User: The target is the ferric uptake regulation protein from Planctomycetota.

Target sequence: MGVGWTYMSSTAPQRLSLTPPAADAISGNEAFEPVCSIFRRFLTKQGLRMTTERAEVLDAVWTMDGVFEIEQLLDRLRESGHRVSRATVYRTIKHLTEAGIIQEVLLDSKTSHYQLVYGRKTQDYMMCIEDDRLIEFHSPELIALRERLCREMGLEAVGHRMLIYAVCGRARKAAGEEA

Starting minibinder sequence: KRFNPFLFYLEMDDLAEGSEAKERIFEEFMKEFSKIVLLEKENRDDGRRDRIIRDAKEAYDRAMERADEEGVKDSEFRDVLKRHVGEFLEEVRR

Modelled complex:
Amino acid sequence: MGVGWTYMSSTAPQRLSLTPPAADAISGNEAFEPVCSIFRRFLTKQGLRMTTERAEVLDAVWTMDGVFEIEQLLDRLRESGHRVSRATVYRTIKHLTEAGIIQEVLLDSKTSHYQLVYGRKTQDYMMCIEDDRLIEFHSPELIALRERLCREMGLEAVGHRMLIYAVCGRARKAAGEEA
Amino acid sequence: KRFNPFLFYLEMDDLAEGSEAKERIFEEFMKEFSKIVLLEKENRDDGRRDRIIRDAKEAYDRAMERADEEGVKDSEFRDVLKRHVGEFLEEVRR
Repeated sequence: MGVGWTYMSSTAPQRLSLTPPAADAISGNEAFEPVCSIFRRFLTKQGLRMTTERAEVLDAVWTMDGVFEIEQLLDRLRESGHRVSRATVYRTIKHLTEAGIIQEVLLDSKTSHYQLVYGRKTQDYMMCIEDDRLIEFHSPELIALRERLCREMGLEAVGHRMLIYAVCGRARKAAGEEA
Repeated sequence: KRFNPFLFYLEMDDLAEGSEAKERIFEEFMKEFSKIVLLEKENRDDGRRDRIIRDAKEAYDRAMERADEEGVKDSEFRDVLKRHVGEFLEEVRR
């Protein structure tokens, strides 16, 4: 079950370990300072302020590994002793999503999943549509393409979402189609 | 108390606003400190604790030396920076 990838339940797609991220290693201060600046500017534009409660939610998000659900985030906040209401958590998640700091992960699931995208190795997905197998991957080449396209438009990328729909091909046949 | 880098950034940015000297000092500190915080997060099971503690103290000391050089005597700016770095160091030590 692949080193360095999140294991999912027996009914969930398997994860495969692909290429180690080289491009993400270049972003020296990517973890929290640019995120603070981006979020503060976003909130100000909405007539809102960065608050202690929002900082606590953002910290909890920042410490999550990989993909998370809001219930997991709420559990993390309760474990840390923070008294942030569910309503504040949902609103903060909405704002972080709109600001491009986190993104909703497009899983074929009944619950919304999120991941931190700014300053982090991006996790993207392939889905084999024949058996609904979801495969997590990271591609430095995709990151380079994203950066180039944004520059051509006079933009600076803060994230993206990629879900590739695929059919099971030669690799599946070679691995045991006769089973 | 757990170190919250986003609360740290919020408080220091507010305290530095309007002072070019404070802004430079905080910016230079953040170049070093953000990397140290990231290293601690990535290597919390690696046993690099002593290096992280040393580097954080050195970054703090350099920031205070710059504050002395620039004539920044604002005790709130200095005390808040010291408090947050102290919280980080406590977290690293457990």

Expert: Every structure and binding outcome discussed here comes from computation rather than experiment.

User: What does L7I do in the binder's first helix?

Expert: It comes out behind the starting design in the prediction. Leu7 only grazes the target's Thr52 and Ala55, yet with Ile7 the binder has no reliable placement. Isoleucine branches closer to the backbone, which may suit this helical site less well.

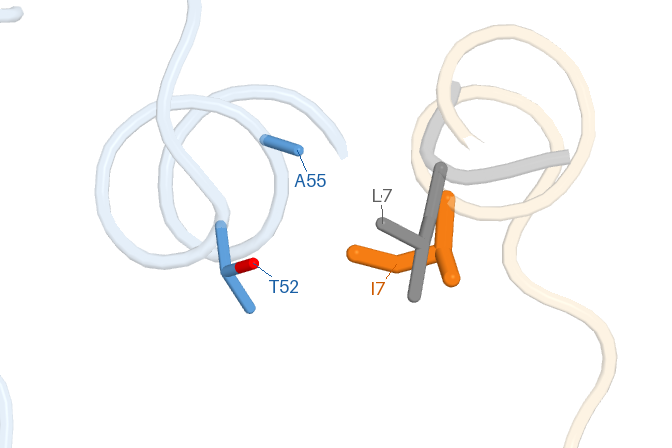
L7I beside target Thr52 and Ala55, with the old side chain gray, the new one orange and target residues blue. Dashes in these pictures mark polar contacts in a single prediction; the description keeps to bonds found in a majority of the models.

User: And L7F?

Expert: This variant underperforms the starting design in silico, also without a dependable binding position. Both replacements are hydrophobic, so leucine's shape probably matters near the target's Thr52 and Ala55.

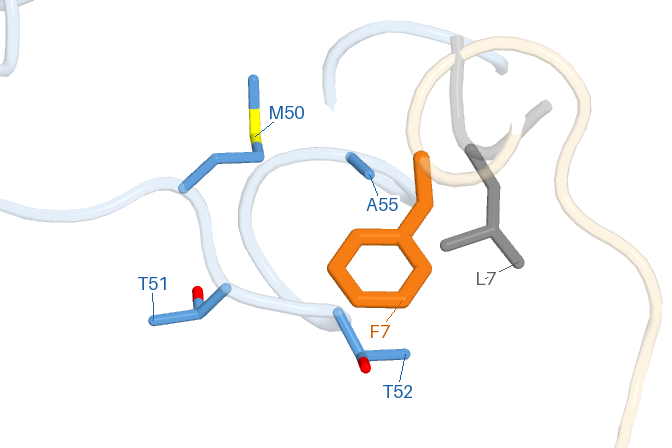
L7F with target Met50, Thr51, Thr52 and Ala55.

User: How about F6W, K31P, V37L and L38V together?

Expert: The combination is predicted to be damaging, so the starting design remains the current lead. Phe6, in the first helix, nestles among the target's Phe32, Val35, Cys36, Ala55, Leu58, Asp59 and Trp62. In the second helix, Val37 rests on target Phe32, Leu38 makes glancing contact and Lys31 has no steady partner. The variant's docking is uncertain. Tryptophan could crowd the pocket and proline could disrupt the helix, but neither is tested alone.

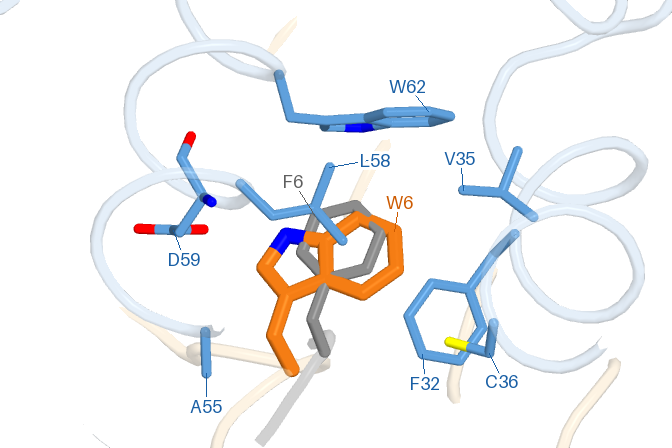
F6W among target Phe32, Val35, Cys36, Leu58 and Trp62.

User: What happens with L10A in the first helix?

Expert: It outperforms the starting design in silico and becomes the current lead. Leu10 lies against the target's Met50, while Ala10 touches both Met50 and Arg40. Contact with target Ala55 also shifts, as binder Asn4 gains packing there and Phe6 loses it. The smaller side chain may let the helix settle more comfortably.

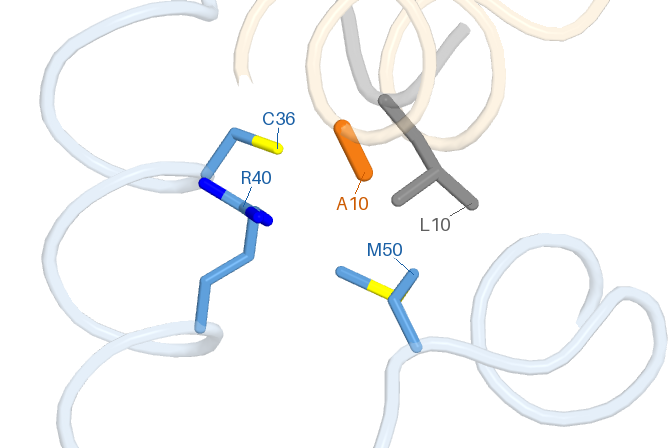
L10A with target Cys36, Arg40 and Met50.

User: What about K41E, in the second helix?

Expert: That substitution falls far behind the current lead in the prediction. Lys41 only brushes the target's Asp59 and Thr63, but Glu41 leaves the binder without a settled position. A negative charge near Asp59 plausibly causes repulsion.

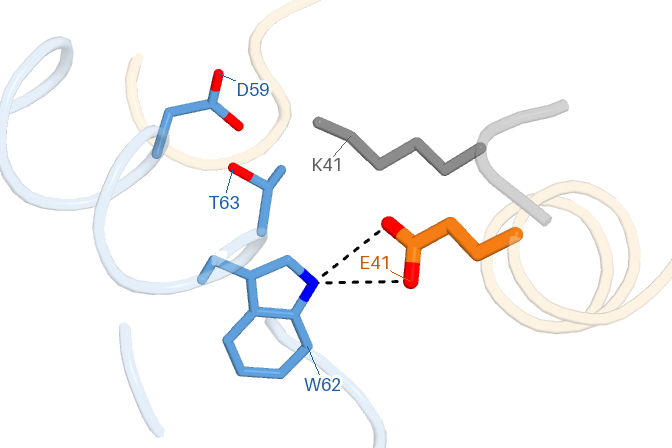
K41E near target Asp59, Trp62 and Thr63.

User: How does a variant with N4Y, F6H, L38M and E42R fare?

Expert: It is predicted to be severely damaging. In the current lead, Asn4, in the opening loop, hydrogen-bonds to the backbone of target Ala55, and Phe6 fills the largely hydrophobic pocket. Binder Leu38 and Glu42 just skim target Asn29. No reliable complex emerges for the variant. Removing the amide and putting a more polar ring in the pocket are both plausible causes, but they cannot be separated from the other changes.

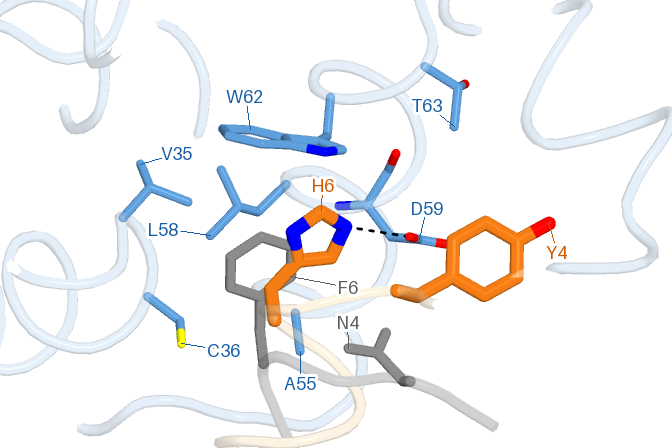
F6H and N4Y with target Val35, Ala55, Leu58, Asp59 and Trp62.

User: And E42H alone, in the loop after the second helix?

Expert: It underperforms the current lead in silico, and its placement is uncertain. Glu42 has only a faint contact with the target's Asn29, so the contacts do not explain the loss.

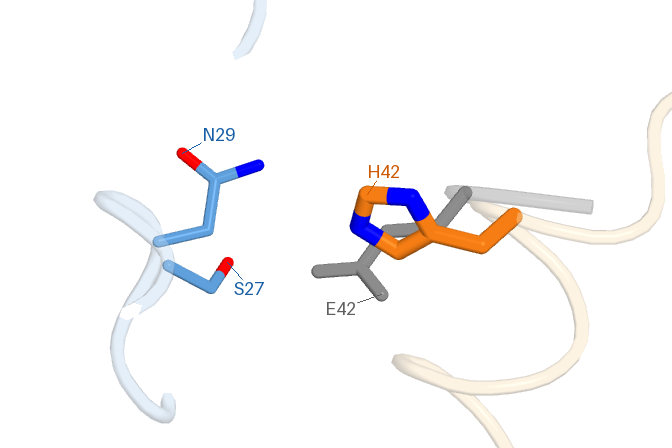
E42H near target Ser27 and Asn29, with the variant laid onto the earlier design's pose.

User: What does L38P do?

Expert: The prediction puts it behind the current lead. Leu38 lightly touches the target's Asn29 and Glu30, whereas Pro38 holds no steady contact. Proline lacks the backbone NH that helices use for hydrogen bonding, so it may also distort the second helix.

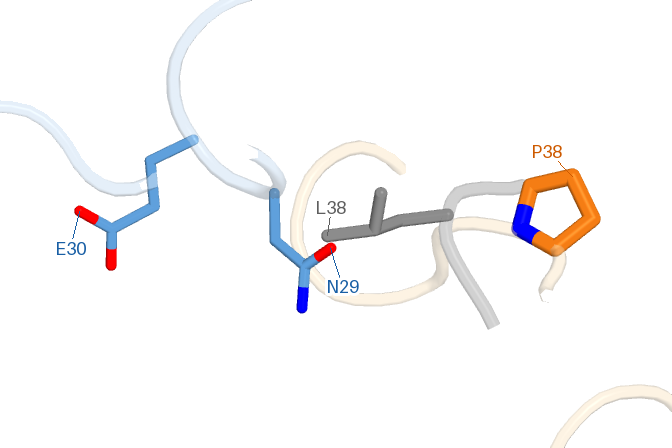
L38P beside target Asn29 and Glu30.

User: Suppose P5F, Y9F, S34T and E42N are combined?

Expert: They underperform the current lead by a wide margin in silico. In the first helix, Pro5 sits on the target's Phe32, while Tyr9 lies against Phe32, Glu33 and Cys36 and hydrogen-bonds to Ser37. Binder Ser34 and Glu42 are marginal contacts. The variant removes a hydroxyl and replaces a compact proline with a bulky ring, but with no trustworthy docking, no single cause can be identified.

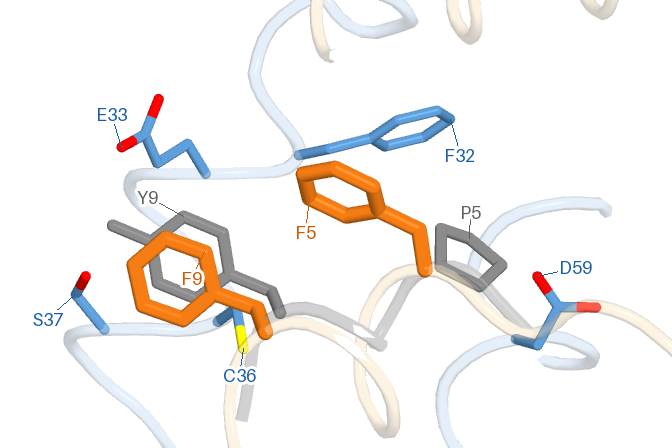
Y9F and P5F with target Phe32, Glu33, Cys36, Ser37 and Asp59.

User: What about L7F, Y9N, D14V and S34N?

Expert: This set is predicted to be highly damaging, with no convincing position on the target. In the current lead, Leu7 rests on target Thr52 and Ala55, and Asp14, in the first helix, forms salt bridges with target Arg40 and Arg49. Valine cannot make those bridges, asparagine offers less packing surface than Tyr9, and Ser34 has little contact to lose. L7F already fares poorly alone in the starting design, but each change's share here is unknown.

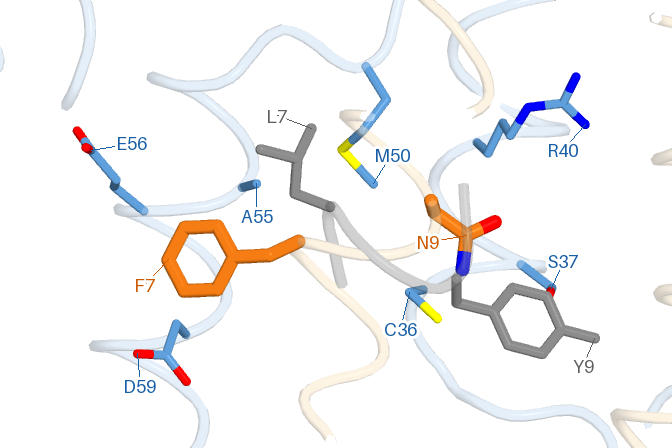
Y9N and L7F with target Cys36, Ser37, Arg40, Met50 and Ala55.

User: How does N4V do by itself?

Expert: It comes out behind the current lead in the prediction. Asn4 lies against the target's Ala55 and Asp59 and hydrogen-bonds to the Ala55 backbone. Valine's side chain cannot form that bond, which may be why the binder no longer docks reliably.

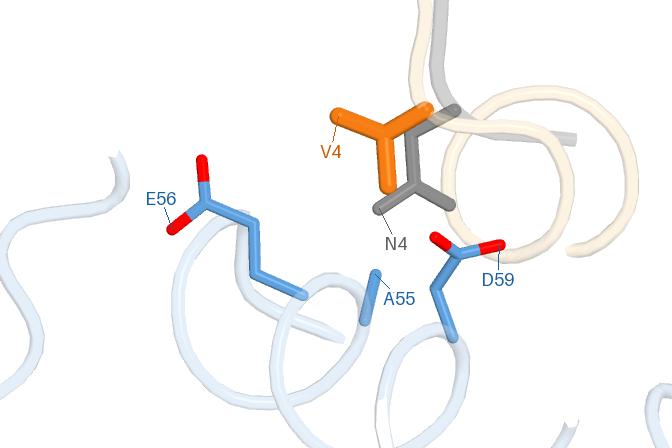
N4V with target Ala55, Glu56 and Asp59.

User: And L7I, now with Ala10 present?

Expert: Here it is predicted to be strongly damaging, and the placement is again unreliable. Leu7 now packs against the target's Thr52 and Ala55 rather than grazing them, so a change of shape may cost more.

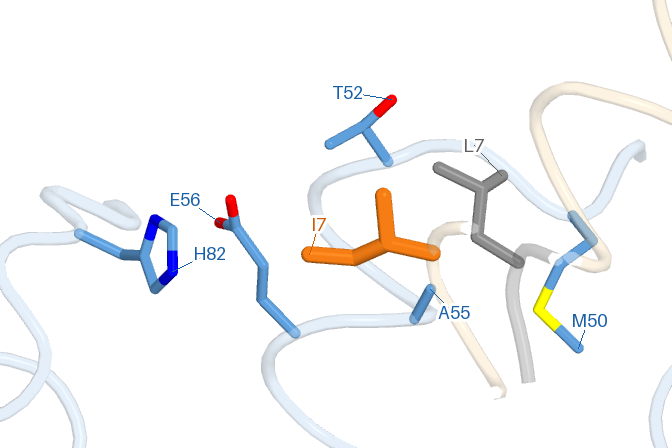
L7I among target Met50, Thr52, Ala55, Glu56 and His82.

User: What does M30Y do in the second helix?

Expert: It underperforms the current lead in silico. Tyr30 keeps methionine's contacts with the target's Phe32 and Glu33 and adds Ile26, but the binder shifts. Binder Leu7 reaches target Met50, Asp13 hydrogen-bonds to target Ser37, and Glu17 pairs with target Arg40. Meanwhile, Phe6 loses target Val35 and Val37 loses target Phe32. The larger ring may force a poorer overall fit, though these exchanges do not clearly explain the result.

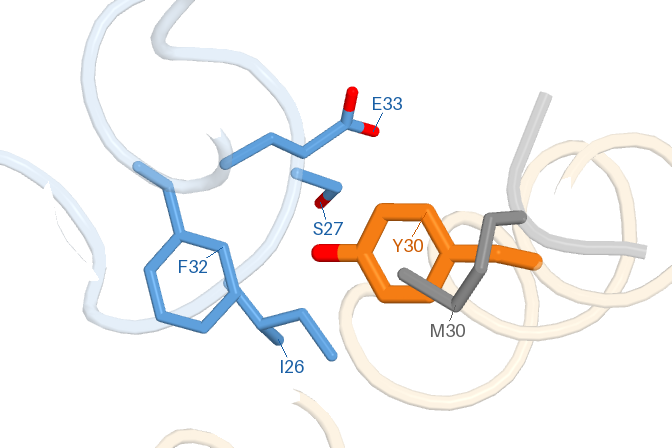
M30Y with target Ile26, Ser27, Phe32 and Glu33.

User: How do K1S, Y9K, S34L and V85M fare together?

Expert: This variant comes out far ahead in the prediction and becomes the current lead, carrying all four substitutions forward. Lys9 keeps tyrosine's packing on the target's Phe32 and Cys36 but gives up the Ser37 hydrogen bond. Where Ser34 barely reaches the target, Leu34 lies against Phe32 and Glu33, and its backbone hydrogen-bonds to Asn29. Position 1, at the terminus, and position 85, in the fourth helix, make no steady contact before or after.

Elsewhere, binder Glu17 gains a salt bridge to target Arg40 as Asp13 loses one, while Phe6 loses target Val35 and Val37 loses target Phe32. Better hydrophobic coverage of Phe32 and a positive charge near Glu33 could both help, but no substitution is isolated.

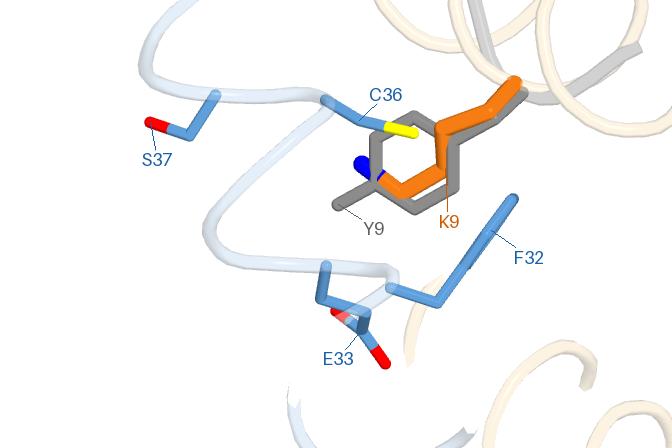
Y9K with target Phe32, Glu33, Cys36 and Ser37.

User: What about F6Y, D13H, L34I and K35L?

Expert: The prediction places this variant far behind the current lead, without a dependable binding position. The changes affect Phe6 in the pocket, Asp13 against target Arg40, Leu34 on target Phe32, and Lys35, which skims target Asn29. Tyrosine's hydroxyl may fit the pocket poorly, and histidine removes a negative charge beside an arginine, but these remain guesses.

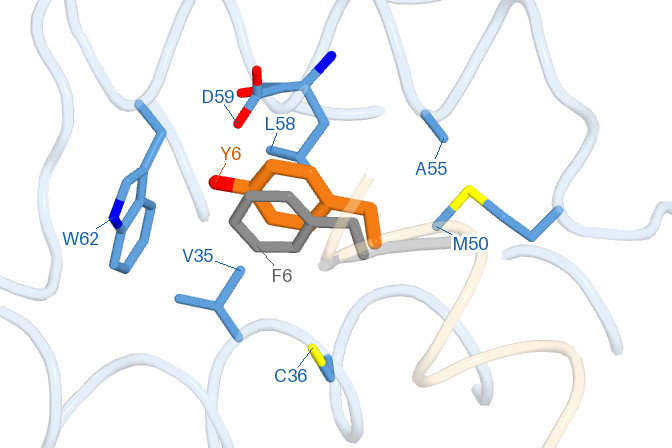
F6Y among target Val35, Cys36, Leu58, Asp59 and Trp62, with the variant laid onto the earlier design's pose.

User: What happens with K41R?

Expert: It is predicted to be advantageous and becomes the current lead. Lys41 has no steady partner by now, whereas Arg41 forms a salt bridge with the target's Asp59. Arginine's longer reach probably helps, and a preference for positive charge fits the K41E result. Binder Leu7 also gains target Met50 and Asp14 gains a bridge to target Arg49, while Leu34 loses its Asn29 hydrogen bond and Glu33 contact.

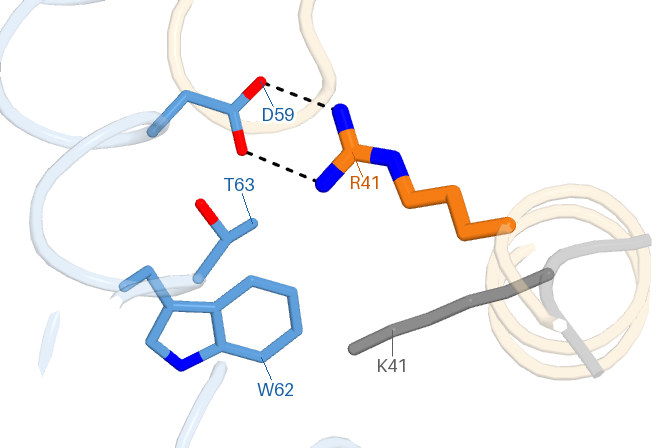
K41R with target Asp59, Trp62 and Thr63, with the old binder laid onto the new pose.

User: And L34I alone?

Expert: It is predicted to be tolerated, with essentially no change, so the current lead keeps Leu34. Leucine touches the target's Asn29 and Phe32, and isoleucine retains Phe32. Binder Lys35 picks up Asn29, while Leu7 loses target Met50. Either hydrophobic shape seems adequate here, suggesting that L34I alone does not account for the earlier combination's loss.

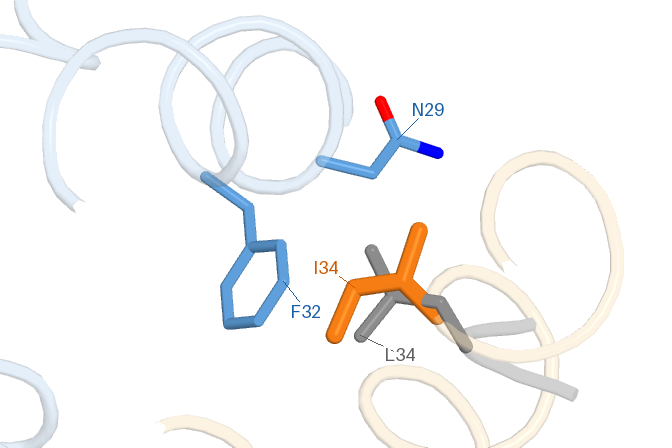
L34I beside target Asn29 and Phe32.

User: Which design is best overall, and what does this target want?

Expert: The best carries K1S, Y9K, L10A, S34L, K41R and V85M. It comes out far ahead of the starting design in the prediction, with a confidently modelled interface.

Final sequence: SRFNPFLFKAEMDDLAEGSEAKERIFEEFMKEFLKIVLLERENRDDGRRDRIIRDAKEAYDRAMERADEEGVKDSEFRDVLKRHMGEFLEEVRR

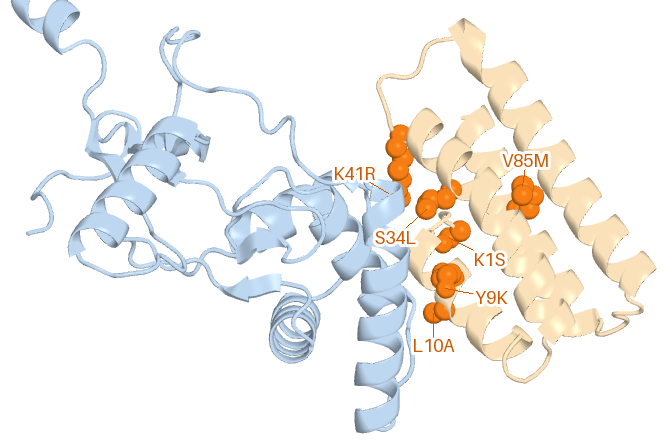
The whole final complex, with the target pale blue, the binder pale orange and side chains that differ from the start as orange spheres.

The predictions favor a hydrophobic center, with binder Phe6 among the target's Phe32, Cys36, Leu58 and Trp62. Every variant replacing it fares worse, though always with other changes present. Binder Pro5, Lys9, Met30 and leucine or isoleucine at 34 cover target Phe32. Near target Met50, the preference is for leucine at 7 and a small alanine at 10.

Around that center, the predictions favor matched polar groups. Binder Asn4 and Arg2 hydrogen-bond to the backbones of target Ala55 and Ser80, respectively. Acidic Asp14 and Glu17 meet target Arg40, with Asp14 also reaching Arg49, while basic Lys9 and Arg41 pair with target Glu33 and Asp59, respectively.

They disfavor valine at 4, isoleucine or phenylalanine at 7, tyrosine at 30, proline at 38, histidine at 42 and, especially, glutamate at 41 beside the target's Asp59.